The target is a Sel1 repeat family protein from an Acidobacteriota bacterium.

Target sequence: MSSAGSQPTQLPDPEPGRTKKTLATPQQLWSSVQAGNTKAAVALADLYMRGDGVPVNCDQARVLLVVASKENNAEAIQRLQDLDQTGCPAP

Starting binder sequence: VDRERFRIIIEQFIRIFRFALRALERIRRRERRRGRRRLFRNLRAFVALLLRAARPLPPPVREAVLEIIEEEERRFRRRRRRRRRD

Here is the predicted structure of the unmutated complex.
Amino acid sequence: MSSAGSQPTQLPDPEPGRTKKTLATPQQLWSSVQAGNTKAAVALADLYMRGDGVPVNCDQARVLLVVASKENNAEAIQRLQDLDQTGCPAP
Amino acid sequence: VDRERFRIIIEQFIRIFRFALRALERIRRRERRRGRRRLFRNLRAFVALLLRAARPLPPPVREAVLEIIEEEERRFRRRRRRRRRD
Repeated sequence: MSSAGSQPTQLPDPEPGRTKKTLATPQQLWSSVQAGNTKAAVALADLYMRGDGVPVNCDQARVLLVVASKENNAEAIQRLQDLDQTGCPAP
Repeated sequence: VDRERFRIIIEQFIRIFRFALRALERIRRRERRRGRRRLFRNLRAFVALLLRAARPLPPPVREAVLEIIEEEERRFRRRRRRRRRD
């Protein structure tokens, strides 16, 4: 099949809308962040702090959280407080 | 050195910067005159955080990221300076 690159038969699963599973990939989260979704920005920051699918980068996580907090996202405000108190949770 | 890894890292910084700039524009519109006063503080804070995030990068990647961030910051600041001087 020479069309292997033109027709991936598996679309990204819309799991977040149907199931209780909330593990989104960095690529999925980036799409939502680019649309201005502050909840996605918090989720992406969590991935950067834990190194889950991306290299650990708590400074990038902090940027995402600060932006979301300026948009009045309560989870981002809490995450910034946690980061200030506990520091970067990843090794 | 792997060019694909460099591109991915640079794209991540550009995407974060764009997200921050869009948020600054939304805050500016929402707060009108007060948003203007705080705009420089917010921009400066975001740039400082991004520069810190770039510090551990390999030198050629770090330089590319720094140049992109500084160019966008200069464009934004020049726009404000020009209005005040002219």

All structures and outcomes here are computed predictions, not experimental measurements.

## Mutant 1

Q: What happens when the binder's Ile16, in helix 1, is changed to Ala?

A: Computed binding goes up. Ile16 lies against the target's Trp30, Gln60, Val63 and Leu64, while Ala reaches only Trp30. Losing contacts does not by itself explain a gain, but the branched side chain may crowd this spot. This mutant becomes the incumbent, the best design so far and the base for further edits.

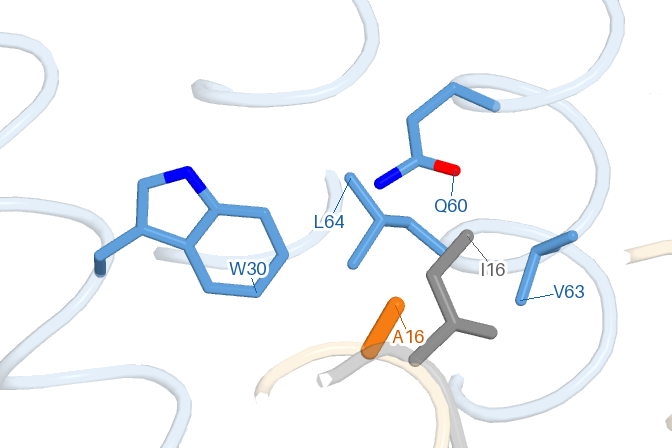
Ile16 to Ala, with the old side chain gray, the new one orange and the target's Trp30, Gln60, Val63 and Leu64 blue. Only one of the repeated predictions is pictured each time, with dashes for its possible hydrogen bonds; the text counts only contacts that most of the models share.

## Mutant 2

Q: How does the binder respond to Gln12 to His, in helix 1?

A: It is a better predicted binder. Like Gln, His touches the target's Trp30 and forms a hydrogen bond to Tyr48 and a backbone hydrogen bond with Gln60. It also adds a hydrogen bond to Trp30. A flat, polar ring seems to suit these aromatic neighbors, and His12 is carried forward.

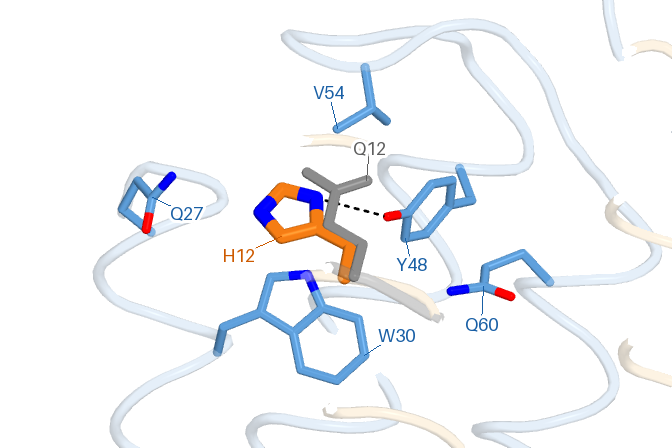
Gln12 to His, with the target's Trp30, Tyr48 and Gln60.

## Mutant 3

Q: What does Leu49 to Ile do in the binder's helix 2?

A: The edit is predicted to impair binding. Both isomers meet the target's Arg62 and Val63, but the binder's Ala53 loses its backbone hydrogen bond with target Asn57 and its contact with Gln60. Ile branches closer to the backbone, which may shift the helix. Leu49 stays.

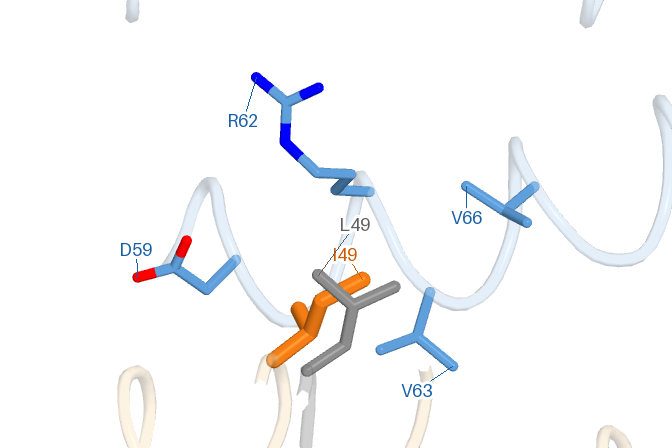
Leu49 to Ile, with the target's Arg62 and Val63.

## Mutant 4

Q: What comes of pairing His12 to Ile with Leu49 to Tyr in the binder?

A: Computed binding drops sharply, and the model cannot place the binder reliably. Ile lacks the polar atoms that His12 offers the target's Trp30 and Tyr48, and Tyr may be too bulky beside target Arg62 and Val63. Either edit could be responsible, and neither is kept.

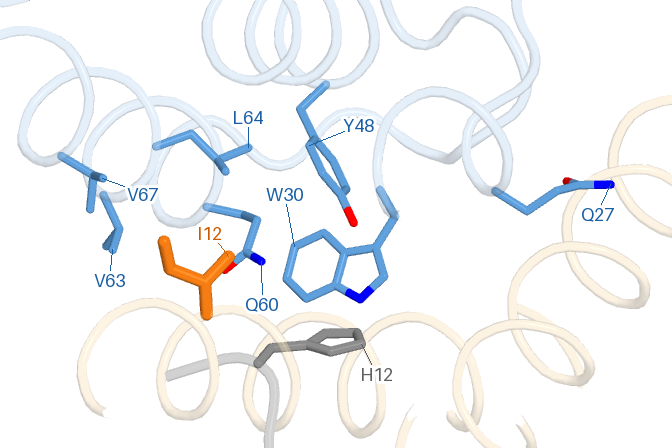
His12 to Ile, with the target's Trp30, Tyr48 and Gln60.

## Mutant 5

Q: What if the binder's Arg30, in helix 1, becomes Phe?

A: The mutant is a much poorer predicted binder. Arg30 forms a salt bridge with the target's Glu71, whereas uncharged Phe finds no lasting partner. The binder's His12 also loses its hydrogen bond to target Trp30, hinting that the charge pair helps seat the whole helix. The incumbent stands.

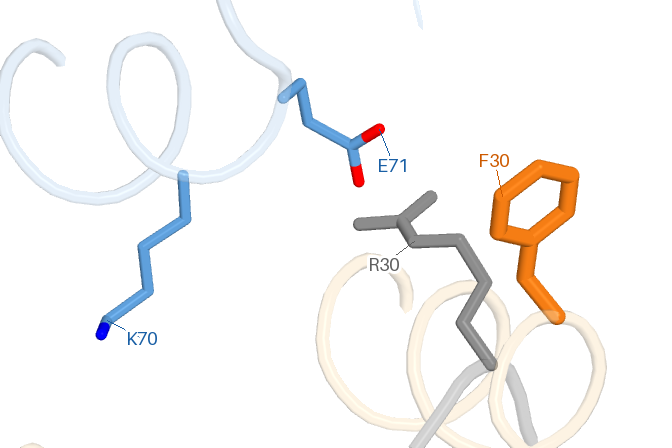
Arg30 to Phe, with the target's Lys70 and Glu71.

## Mutant 6

Q: How does the binder fare with Phe19 to Ala and Arg30 to Asp, both in helix 1?

A: Computed binding falls steeply, leaving no trustworthy bound structure. Phe19 covers a largely nonpolar patch formed by the target's Val33, Gly36, Ala41, Leu64 and Val67, which Ala is too small to fill. Asp swaps attraction to target Glu71 for likely repulsion. Both edits plausibly hurt, and both are dropped.

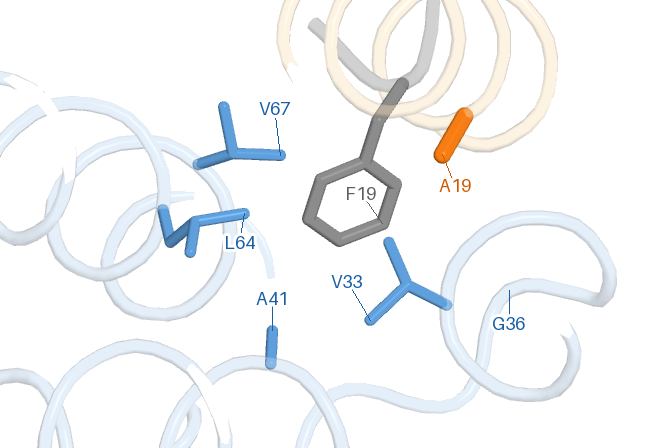
Phe19 to Ala, laid onto the incumbent's pose, with the target's Val33, Ala41, Leu64 and Val67.

## Mutant 7

Q: What is the effect of Ala53 to Asn in the binder's helix 2?

A: It is predicted to impair binding severely, and the binder's placement becomes uncertain. Ala53 sits against the target's Asp59 and Gln60, with a backbone hydrogen bond to Asn57. Such a close approach may leave little room for a larger, polar side chain. Ala53 remains.

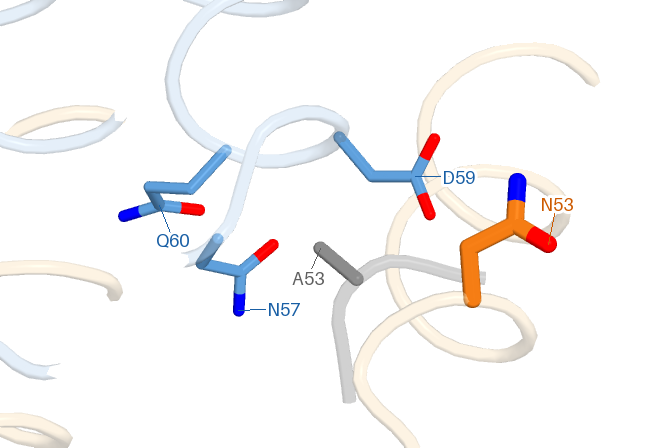
Ala53 to Asn, laid onto the incumbent's pose, with the target's Asn57, Asp59 and Gln60.

## Mutant 8

Q: What happens when the binder takes Arg15 to Ile, Arg22 to Lys and Leu49 to Lys together?

A: Computed binding goes far down, with no dependable model of the complex. In helix 1, Arg15 rests on the target's Trp30 and Gln34, and Arg22 grazes Gln34. Lys49 would bring a positive charge near target Arg62, a possible source of repulsion, but the effects cannot be separated. The incumbent is unchanged.

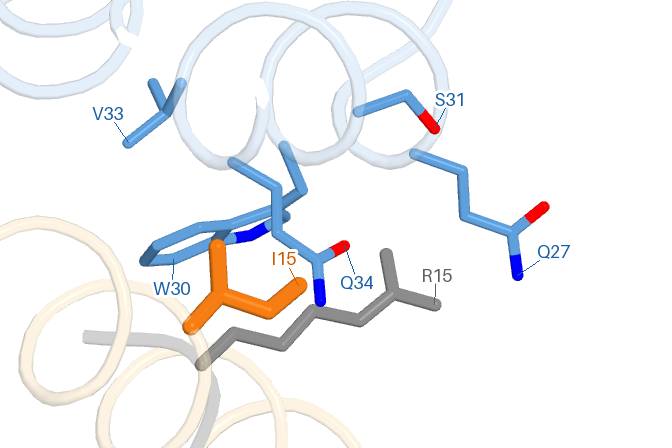
Arg15 to Ile, with the target's Trp30 and Gln34.

## Mutant 9

Q: What do Phe13 to Asp and Phe19 to Tyr do in the binder's helix 1?

A: They give a far poorer predicted binder whose position is unresolved. Asp removes the ring that leans on the target's Gln60. Tyr brings a hydroxyl to the nonpolar patch around target Val33 and Leu64, where it may lack room or a partner. Either could explain the loss, and both Phe residues stay.

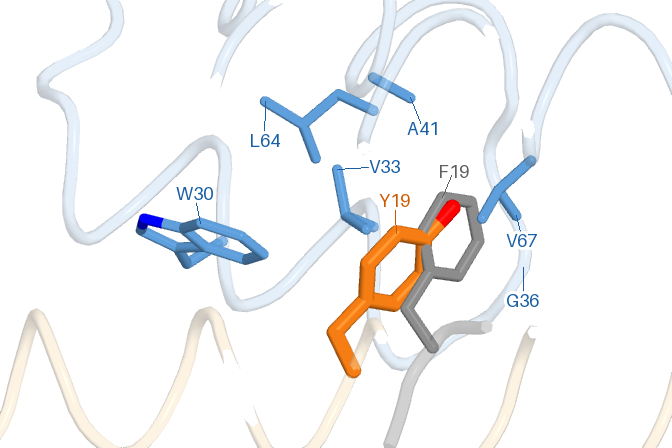
Phe19 to Tyr, with the target's Val33, Ala41, Leu64 and Val67.

## Mutant 10

Q: How do the binder edits Ala20 to Val in helix 1, Leu57 to Phe in a loop and Arg77 to Leu in helix 3 work out?

A: Together they are predicted to improve binding. Val20 makes real contact with the target's Val67, which Ala only skims. Phe57 brushes target Asn57, where Leu has no stable contact, and position 77 has no regular target partner before or after.

Elsewhere, the binder's Leu49 and Arg52 settle against target Asp59, while its His12 gives up the hydrogen bonds with target Trp30 and Gln60. Added nonpolar contact may help, but no single edit can take the credit. All three enter the incumbent.

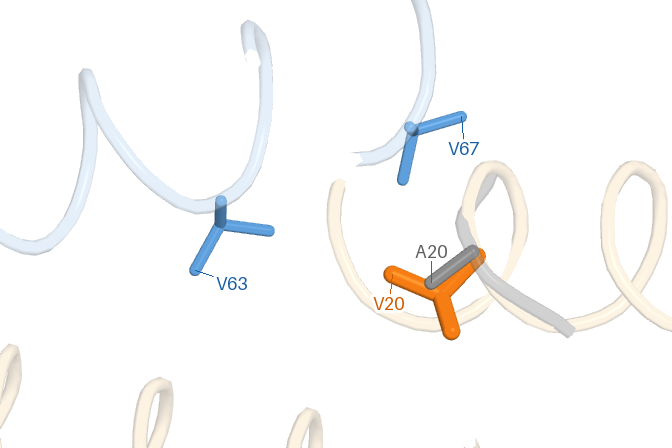
Ala20 to Val, with the target's Val63 and Val67.

## Mutant 11

Q: What does the binder's Leu49 to Ile do in this new setting?

A: Computed binding goes down. Both side chains touch the target's Asp59, Arg62 and Val63, so the contacts do not explain the loss. Leu's shape or its greater preference for helices may matter. Leu49 is retained.

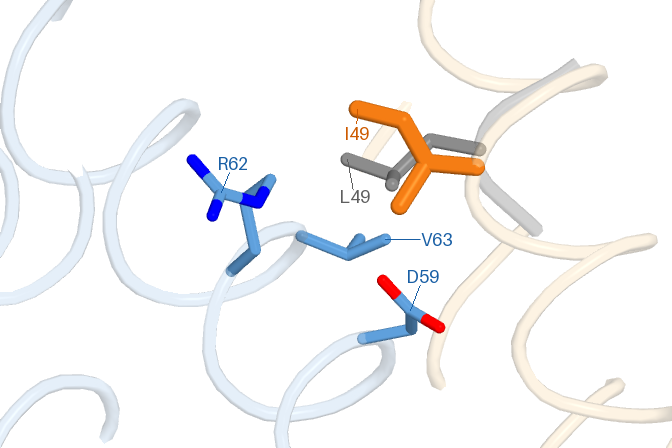
Leu49 to Ile, with the target's Asp59, Arg62 and Val63.

## Mutant 12

Q: What follows from Ala53 to Gly in the binder's helix 2?

A: The mutant is a much poorer predicted binder, with no settled position on the target. Gly could still make the backbone hydrogen bond with target Asn57, but it has no methyl to set against Asp59 and Gln60, and it tends to loosen helices. Since Asn also fares badly, Ala seems to balance small size with helix stability. It stays.

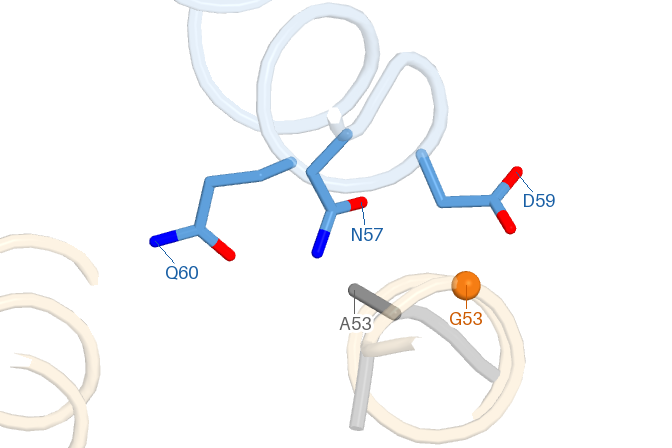
Ala53 to Gly, laid onto the incumbent's pose, with the target's Asn57, Asp59 and Gln60.

## Mutant 13

Q: What happens with Arg52 to His, also in the binder's helix 2?

A: Computed binding drops substantially. His still touches the target's Asp59 but loses Arg's salt bridge to it, and the binder's Ala53 parts from target Gln60. His is shorter and mostly neutral. The salt bridge apparently outweighs any repulsion between Arg52 and the target's nearby Arg62, so the incumbent holds.

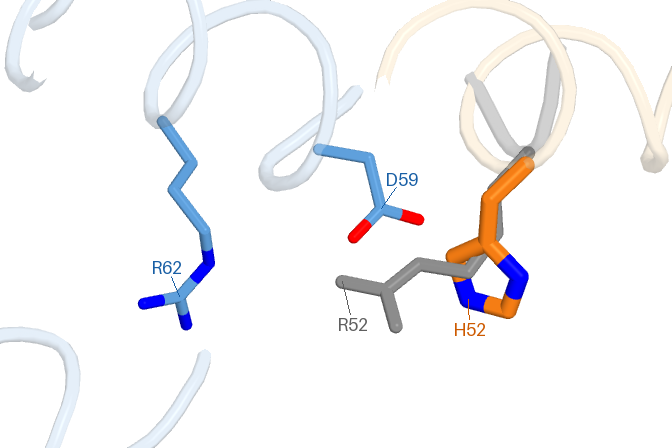
Arg52 to His, with the target's Asp59 and Arg62.

## Mutant 14

Q: How does the binder do with Arg15 to Glu, Ile27 to Val and Arg52 to Asn?

A: The set is predicted to impair binding greatly, and no reliable complex emerges. Glu reverses the charge beside the target's Trp30 and Gln34, and Val shortens the helix 1 side chain that meets target Lys70. Asn cannot form a salt bridge with target Asp59, a reasonable suspect given mutant 13, though it is not isolated here. None is kept.

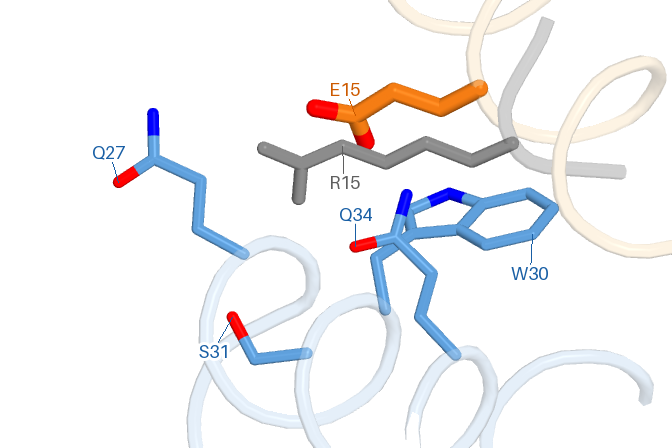
Arg15 to Glu, with the target's Trp30 and Gln34.

## Mutant 15

Q: What results from Leu49 to Val, Leu50 to Gly and Arg52 to Lys in the binder's helix 2?

A: Computed binding plunges, and the binder's location is unclear. Both Leu residues contact the target's Val63, so Val and Gly remove nonpolar surface and may weaken the helix. Lys keeps the charge that pairs with target Asp59 but has a different reach, and its own effect is unknown. The incumbent remains.

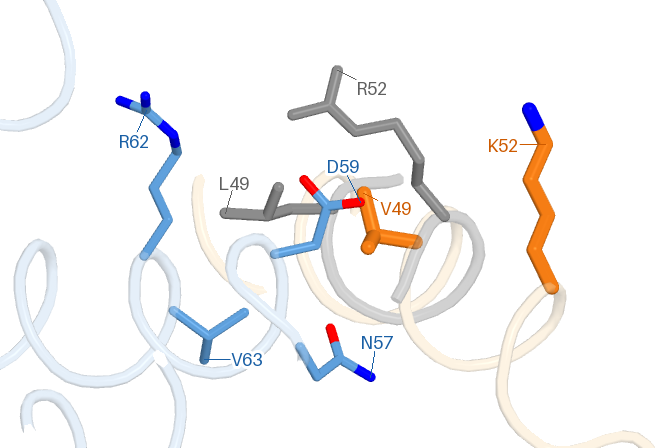
Leu49 to Val and Arg52 to Lys, laid onto the incumbent's pose, with the target's Asp59, Arg62 and Val63.

## Mutant 16

Q: What about the binder's Leu49 to Phe, on its own?

A: This is a far poorer predicted binder, which the model cannot position with confidence. A rigid ring may not fit where Leu nestles among the target's Asp59, Arg62 and Val63. Together with the Ile results, this suggests that shape matters here as well as hydrophobicity. The edit is discarded.

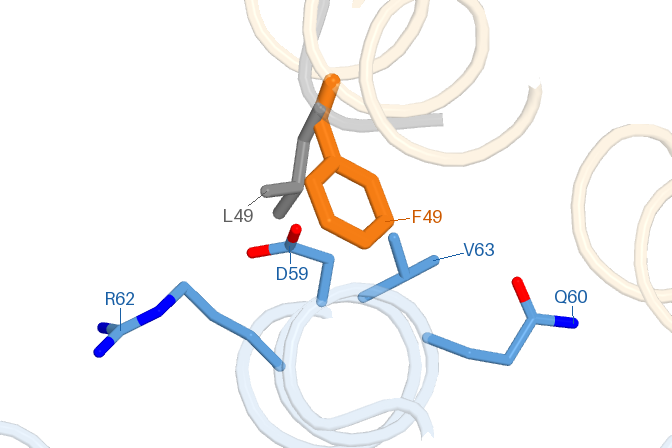
Leu49 to Phe, laid onto the incumbent's pose, with the target's Asp59, Arg62 and Val63.

## Mutant 17

Q: What do Arg15 to Leu and Ala23 to Tyr bring to the binder's helix 1?

A: Computed binding goes up. Leu15 preserves Arg's contacts with the target's Trp30 and Gln34 and adds a backbone hydrogen bond with Gln34. Ala23 hardly reaches target Val67 and Glu71, whereas Tyr's broad ring lies against both and against Lys70.

The binder's His12 regains its backbone hydrogen bond with target Gln60, its Arg22 hydrogen-bonds to the backbone of target Ala35, and its Phe57 meets target Pro55. Meanwhile, binder Val20 leaves target Val67 and binder Ile27 leaves target Lys70, perhaps displaced by the ring. The two edits share the credit and join the incumbent.

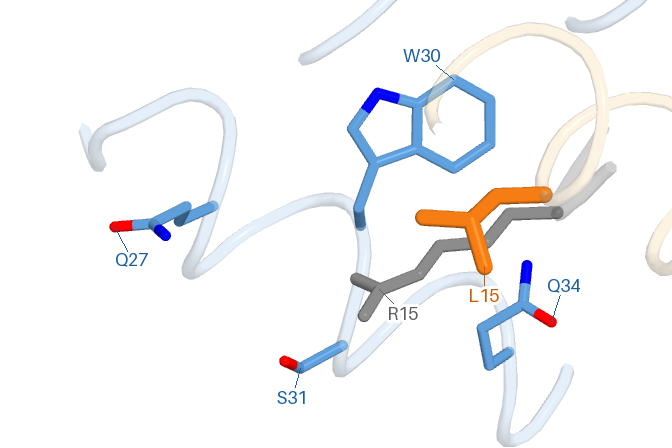
Arg15 to Leu, with the target's Trp30 and Gln34.

## Mutant 18

Q: What is the outcome of Ile9 to Gln in the binder's helix 1?

A: It is predicted to impair binding. Gln presses on the target's Pro55, which Ile only grazes, but the binder's Phe57 loses its contact with that proline. Trading an aromatic partner for a polar one may suit proline's nonpolar ring poorly. Ile9 stays.

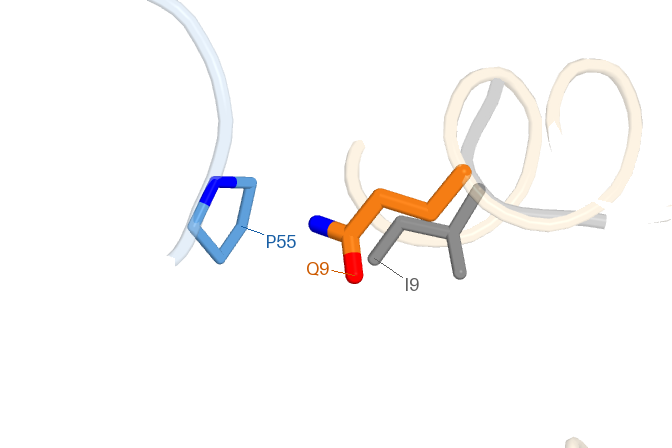
Ile9 to Gln, with the target's Pro55.

## What the predictions favor

The best design is mutant 17, a far better predicted binder than the start, with a confidently modelled interface. It carries Gln12 to His, Arg15 to Leu, Ile16 to Ala, Ala20 to Val, Ala23 to Tyr, Leu57 to Phe and Arg77 to Leu.

Final binder sequence: VDRERFRIIIEHFILAFRFVLRYLERIRRRERRRGRRRLFRNLRAFVALLLRAARPFPPPVREAVLEIIEEEERRFLRRRRRRRRD

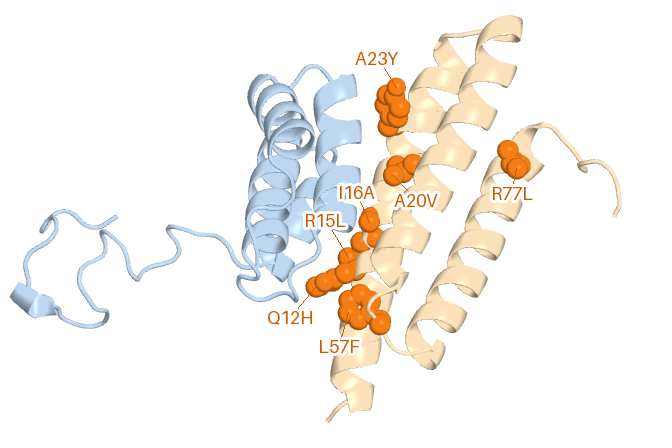
The final complex, with the target pale blue, the binder pale orange and side chains that differ from the start as orange spheres.

On the binder's helix 1, the predictions favor His12 near the target's Trp30 and Tyr48, and a small Ala at 16. Phe19 covers the target's nonpolar patch at Val33, Ala41, Leu64 and Val67, and Phe13 rests on target Gln60, though neither is tested alone. Leu15 by target Trp30 and Tyr23 across target Val67, Lys70 and Glu71 are favored as a pair. Positive charge suits the area around target Glu71. Binder Arg26 makes that salt bridge in the final model, and replacing binder Arg30 with Phe is costly in an earlier design.

On helix 2, the predictions favor Leu49 against the target's Arg62 and Val63, Arg52 paired with target Asp59, and Ala53 close to target Asn57 and Gln60. The binder's Phe46 and Leu50 add nonpolar cover over target Val63, Val66 and Val67, and its Phe57 reaches target Pro55.

The predictions argue against Ile at binder position 16, Ile or Phe at 49, Asn or Gly at 53, Gln at 9, and giving up the positive charges that face the target's Asp59 and Glu71.